# Fitting a minibinder to a DUF1697 protein

An arginine sits on a strand in the binding site of this bacterial DUF1697 domain-containing protein, offering a charged tip for hydrogen bonds and a long stem for packing. Every structure and binding effect described here was computed, not measured.

Target sequence: MKELREALEADGFAAVRTYIQSGNLVFDFPGPPETRIGELIEKNFGFSPWVLALSPEELRQAAAANPFRDDAGKTVHFFFLDREPETVNRDLAEELRAHSEQWALTGRVAYLRAPDGIGRSKLASKMDRVFPGTQITARNRNTVEKLLGMLPEETGPGGEPS

Starting 72-residue minibinder: MKLIIAINGLAGSTNLKELTKKEFKKLMKFVKFLRDNGFKIEIIKKDGLYYIYFYDEDGKDYDDFIVFKIID

Folding the sequences together gives this model.
């Protein structure tokens, strides 16, 4: 990931920290990062990906809203949506859901508990039909927890970020 | 200054995508770049669809995935 980090830093991204697998970045940037990261990838690779950026508070809120905290992190996936869905096809979700699976939606984050793994999950593979008109990207809970550990530590209400 | 996390799949989402041959070649060039930089990525072609799975930091479990097909 050295080459992408160097390109980002040359383009004004600061404090670019550990790029974890599946395309995660932690950084400081004064402008809108999604457009700029997308432009940089397009310039260097000729491919225009969808990019989703979350503030630290949004990531913390997503983690706090996860109803499946007691399960192994590899069995729980956060599906981050680009917006709150206007339509939720709950009947389709139930049709696709394995008996072992549970899911929930809070705001623009869907949570899937898939004890048998998402590679075999019909529901995971068709989340875009459950939440039509949205762009969706997924991370397992272990990855979300690692990203949280890279954020400035909260000191409580009114504390300053470092 | 804000701390911002960019969460990105290579095709941008778990949504089924339709890619031209040119877009597919560009995507695979980026996938190769990531593999050359230590990413563990599994590519499966089944029934005319491509499934790209990205492993988490341990390299044992899936983190994200992309589903797409190639169109002309």

At the start, binder D63 lay against that arginine, target R139, while the binder's helix covered target F45 and F47. Each candidate was built on, and compared with, the best design so far.

## I7N and D64I

Carrying I7N and D64I, the binder formed a weaker predicted interaction than the starting design. Binder strand residue I7 had only grazed the target, whereas D64 had hydrogen-bonded to target T137 and the backbone of A138. Isoleucine's side chain cannot make those bonds, a plausible cost, although the candidate could not be placed reliably.

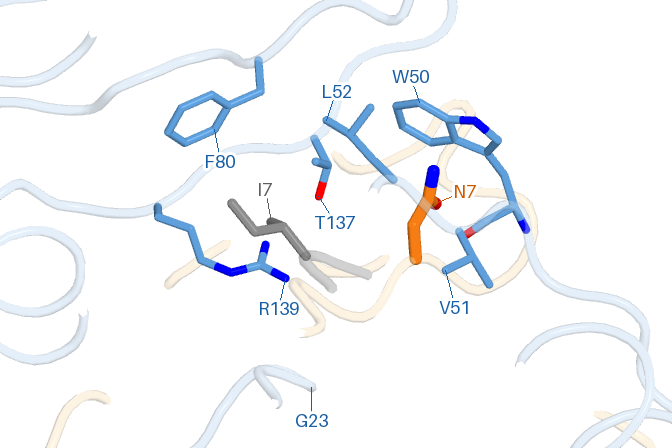
I7N, overlaid on the earlier pose, with the old side chain gray, the new one orange and target residues including F80 and R139 blue. These views use one predicted model apiece and draw its polar contacts as dashes; only those that persist from model to model count as bonds in the text.

## N37L and Y62T

With N37L and Y62T swapped in, the design ended up a far weaker predicted binder, with no dependable pose. Binder helix residue N37 had hydrogen-bonded to the backbone of target M1, and loop residue Y62 had rested on target I118 and G119. Losing either the amide or the ring could have been responsible.

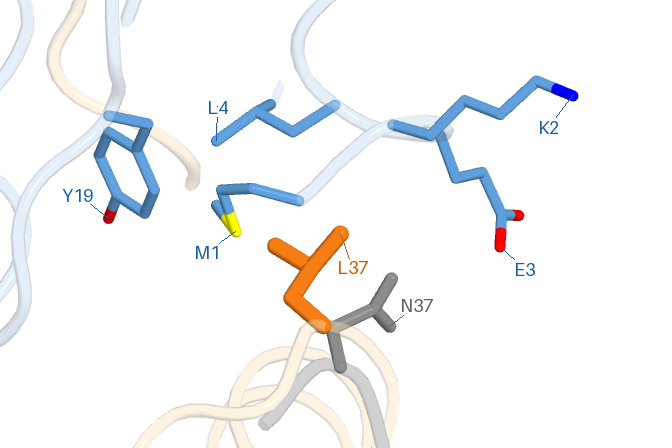
N37L, overlaid on the earlier pose, near target M1, E3 and L4.

## D63L and D64L

Our calculations indicated that D63L and D64L strongly disfavored complex formation. These strand aspartates had hydrogen-bonded to target S22, T137 and T143 and the backbones of A138 and N140. No trustworthy pose emerged, but leucines would probably leave such polar partners unsatisfied.

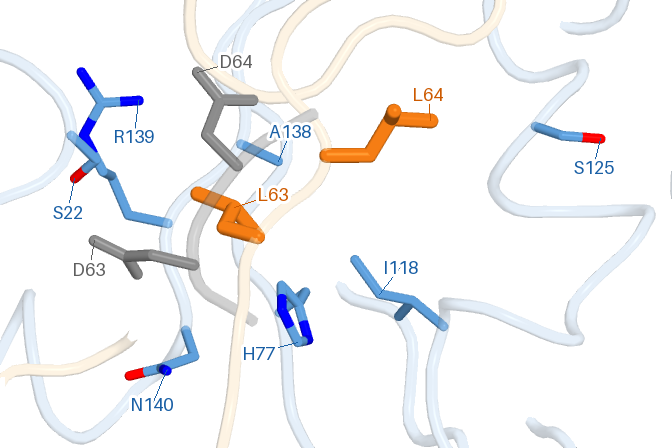
D63L and D64L, overlaid on the earlier pose, near target S22, A138, R139 and N140.

## N8V and Y51R

Carrying N8V and Y51R, the binder formed a stronger predicted interaction, and both replacements were kept. In the binder's first strand, N8 had made little contact. V8 nestled against target L25 and V51, and its backbone hydrogen-bonded to target G23 and R139. Valine favors strands and suits nonpolar neighbors, so it seemed the likelier contributor, as binder R51 only brushed target S125.

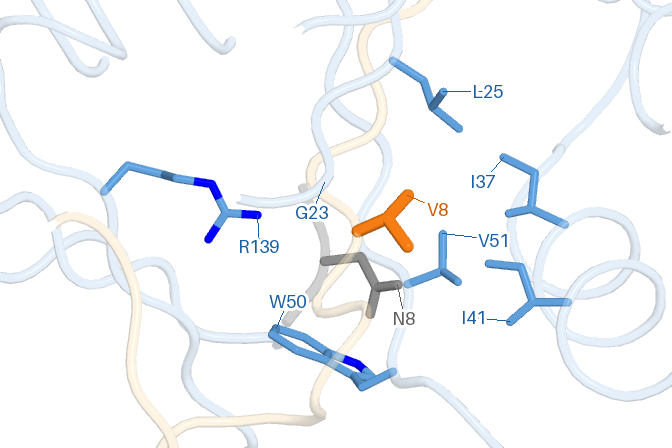
N8V among target G23, L25, V51 and R139.

## I7L and A11L

Swapping in I7L and A11L gave a stronger predicted binder, which became the best design so far. Binder L7 kept the backbone bond to target L52 and traded packing against target L54 for T137. Loop residue L11 reached target F47, which alanine had scarcely met. Either adjustment in nonpolar packing may have helped.

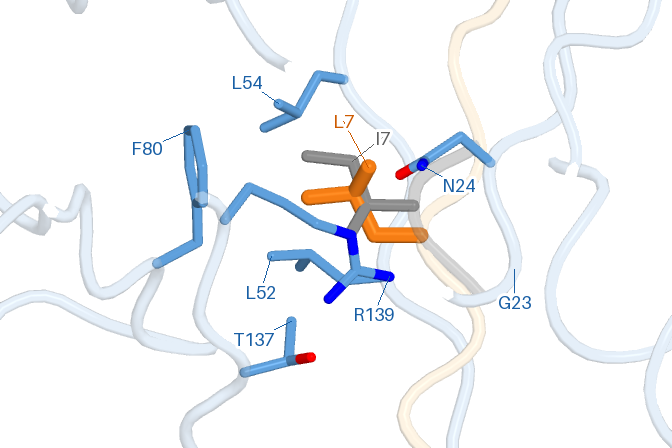
I7L beside target L52, F80, T137 and R139.

## L7W and N15H

The calculations indicated that L7W and N15H disfavored complex formation. Binder W7 lost the backbone bond to target L52 and the contact with target F80, suggesting that tryptophan was too bulky for this strand position. Loop residue H15 gained a hydrogen bond to target D128, apparently without compensating.

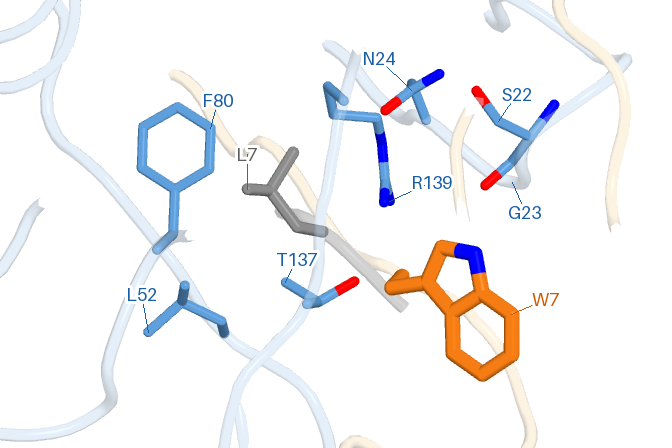
L7W beside target L52, F80, T137 and R139.

## Y55L and F65K

Carrying Y55L and F65K, the binder roughly matched the best design so far in predicted binding, and neither was kept. Binder strand position 55 remained peripheral. K65 gave up phenylalanine's packing against target I118, A124 and S125, while binder T14 found new partners, possibly offsetting the loss.

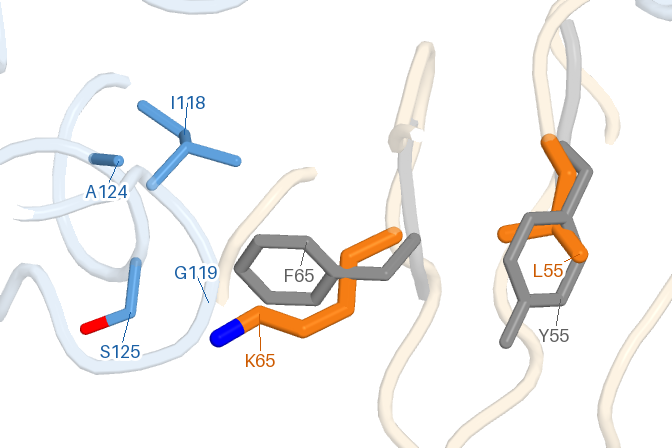
F65K and Y55L, with target I118, G119, A124 and S125.

## F33I and Y62S

With F33I and Y62S swapped in, predicted binding ended up far weaker, and the pose was uncertain. Binder helix residue F33 had leaned on target E3 and F45, and Y62 on target I118 and G119. Again a large loss accompanied removal of the ring at 62, although F33I may have shared the blame.

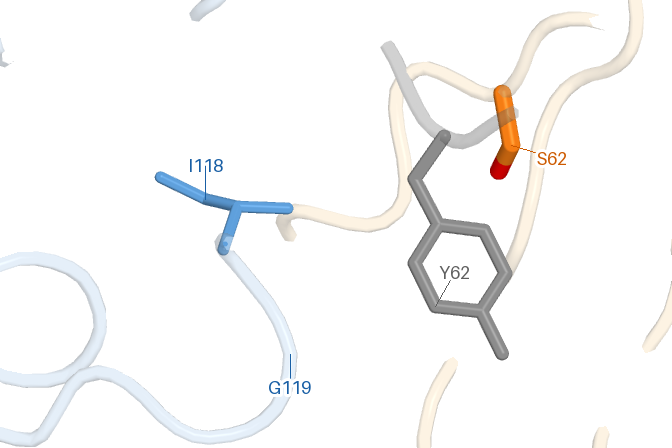
Y62S near target I118 and G119.

## M1V and K40Q

Our calculations indicated that M1V and K40Q disfavored binding. At the binder's tip, V1 still met target D28 and P30 but lost F29, perhaps for lack of reach. Binder loop position 40 also lost its backbone hydrogen bond to target Q21.

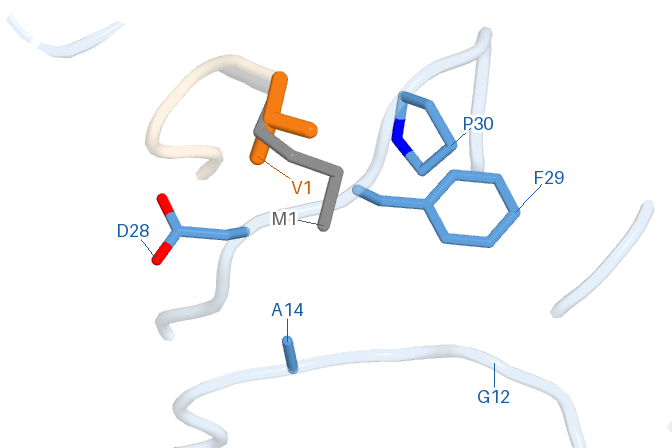
M1V beside target D28, F29 and P30.

## I4Y, L10Y and F39V

Carrying I4Y, L10Y and F39V, the binder formed a stronger predicted interaction, and all three went forward. In the first strand, Y4 added packing against target F29 and G31 and a hydrogen bond to the G31 backbone, a job suited to a ring bearing a hydroxyl. Binder Y10 bonded to the backbone of target S22, while loop residue V39 retained only target Q21. The tyrosines plausibly outweighed that shrinking contact.

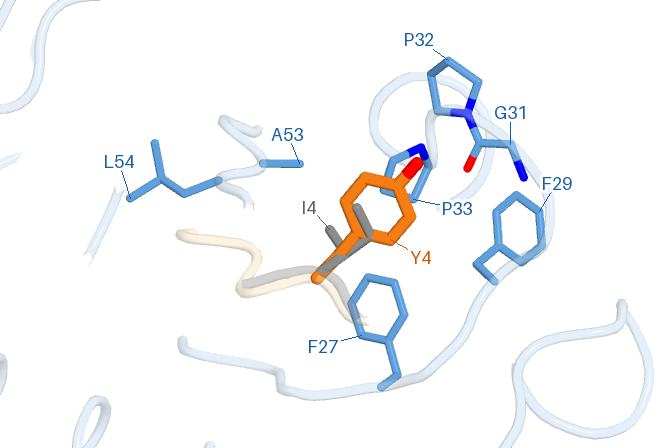
I4Y among target F27, F29, G31 and P33.

## I5A and A6Q

Swapping in I5A and A6Q left a far weaker predicted binder. Strand residue I5 had filled a nonpolar patch formed by target V26, P56, L59, L147 and L151. Alanine kept only the backbone bond to target L54. Vacating the patch probably cost more than binder Q6 gained against target L25 and I37.

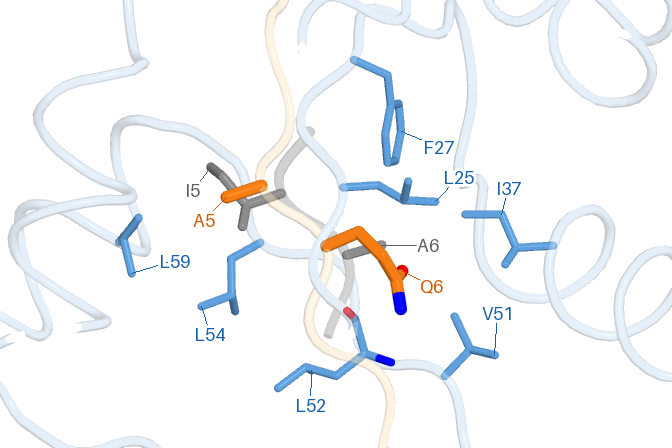
I5A and A6Q with target L25, F27, I37, L54 and L59.

## I5Y and A6F

The calculations indicated that I5Y and A6F disfavored complex formation. Binder Y5 retained most of the nonpolar patch, and F6 added target L25, I37, V51 and A53. However, binder Y4 lost its contact with target F29 and its bond to G31, so the added bulk may have unsettled the neighboring strand residues.

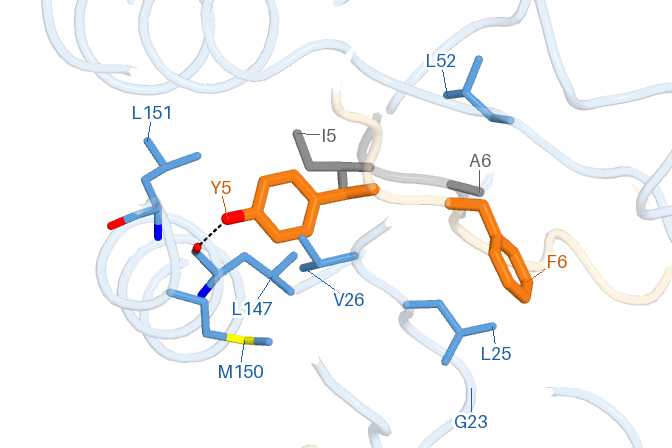
I5Y and A6F with target L25, V26, L147 and L151.

## Y62F and D63E

Carrying Y62F and D63E, the binder formed a far weaker predicted interaction. Binder F62 kept the ring's packing but lost its backbone bond to target N140. E63 lost hydrogen bonds to target S22, H77 and the N140 side chain. Glutamate preserves charge but adds length, so this polar site seemed sensitive to geometry, though the missing tyrosine hydroxyl may also have mattered.

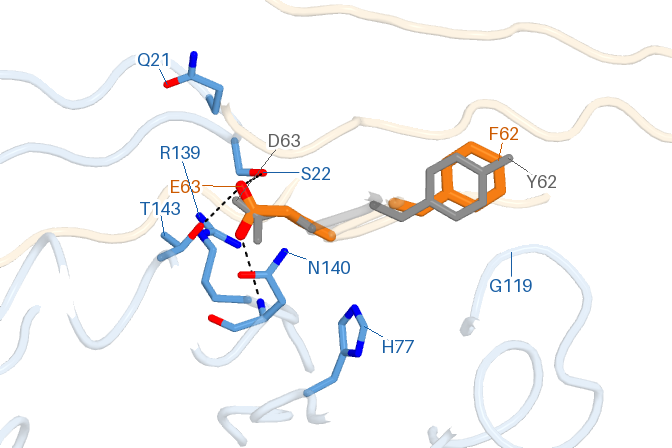
Y62F and D63E near target S22, H77, N140 and T143.

## N37G and Y53F

With N37G and Y53F swapped in, the design ended up a stronger predicted binder and became the best design so far. Binder G37 gave up the helix's bond to target M1, while strand residue F53 lay on target G119 as tyrosine had. The contacts did not explain the gain. They did suggest that N37 was dispensable, pointing toward Y62T in the earlier N37L candidate.

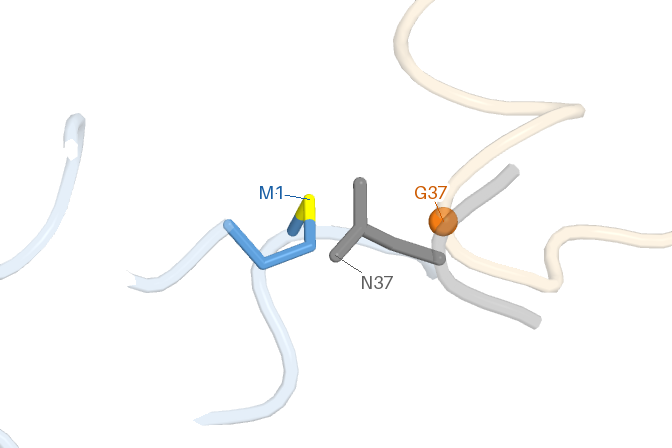
N37G near target M1.

## S13P and K60Y

Our calculations indicated that S13P and K60Y, both in loops, strongly disfavored binding. Binder P13 lost serine's hydrogen bond to target D128, and nearby Y10 and G12 lost their backbone bonds to target W50 and I136. Proline's rigid ring may have distorted this stretch, outweighing the new contact between binder Y60 and target K74.

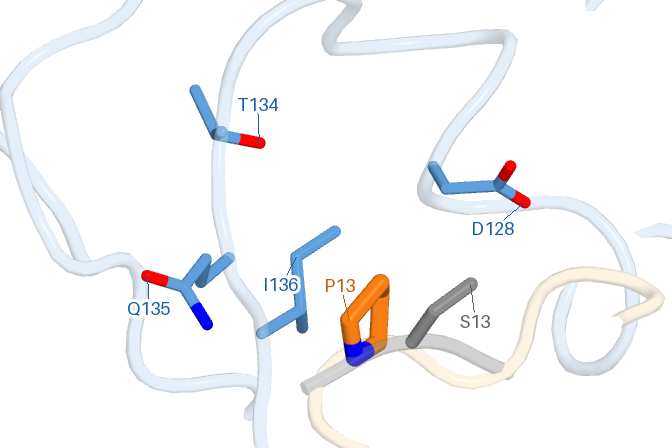
S13P beside target D128, Q135 and I136.

## I5R and E57I

Carrying I5R and E57I, the binder formed a far weaker predicted interaction, and its pose moved. Binder R5 left most of the nonpolar patch and formed a salt bridge with target D28. Loop residue I57 gained packing but lost glutamate's salt bridge to target K146. Each replacement plausibly mismatched the chemistry of its original site.

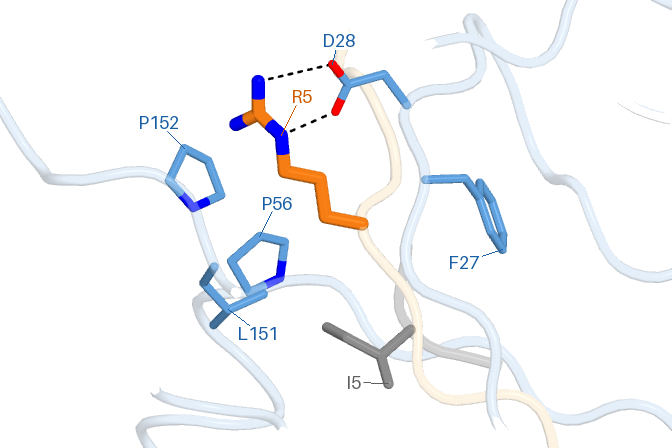
I5R, with the old binder overlaid on the new pose, near target D28, P56 and P152.

## What the predictions favored

The best design overall came from the N37G and Y53F candidate. It also carried I4Y, I7L, N8V, L10Y, A11L, F39V and Y51R, and was predicted to bind far better than the start, with a confidently modelled interface.

Final sequence: MKLYIALVGYLGSTNLKELTKKEFKKLMKFVKFLRDGGVKIEIIKKDGLYRIFFYDEDGKDYDDFIVFKIID

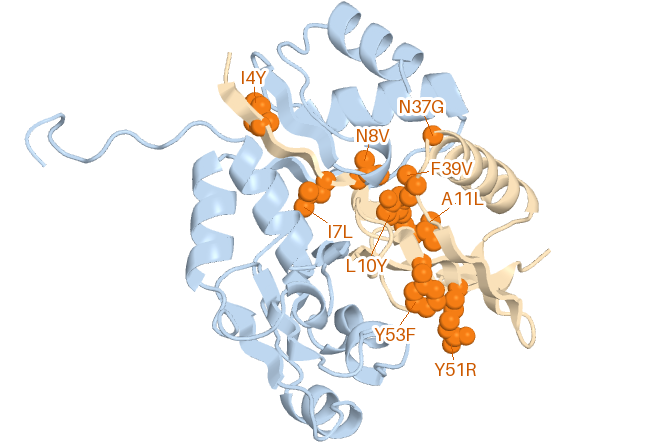
The final complex, with the target pale blue, the binder pale orange and side chains changed from the start as orange spheres.

The predictions favored a binder whose first strand, positions 2 to 10, paired backbone to backbone with the target. Its preferred side chains included tyrosine at 4 near target F29 and G31, isoleucine at 5 in the nonpolar patch, leucine at 7 against target F80, and valine at 8. Nonpolar binder residues L11, L27, F30 and F33 together covered target F45 and F47.

They also favored keeping binder Y62 against target I118 and G119, short aspartates at 63 and 64 around target R139 and N140, serine at 13, and an acid at 57 facing target K146.

Since replacements were never tested singly, these preferences remained inferences. On that footing, the predictions argued against shrinking or charging binder position 5, crowding 5 to 7 with large rings, placing proline at 13, removing the ring at 62, lengthening D63, or making either aspartate nonpolar.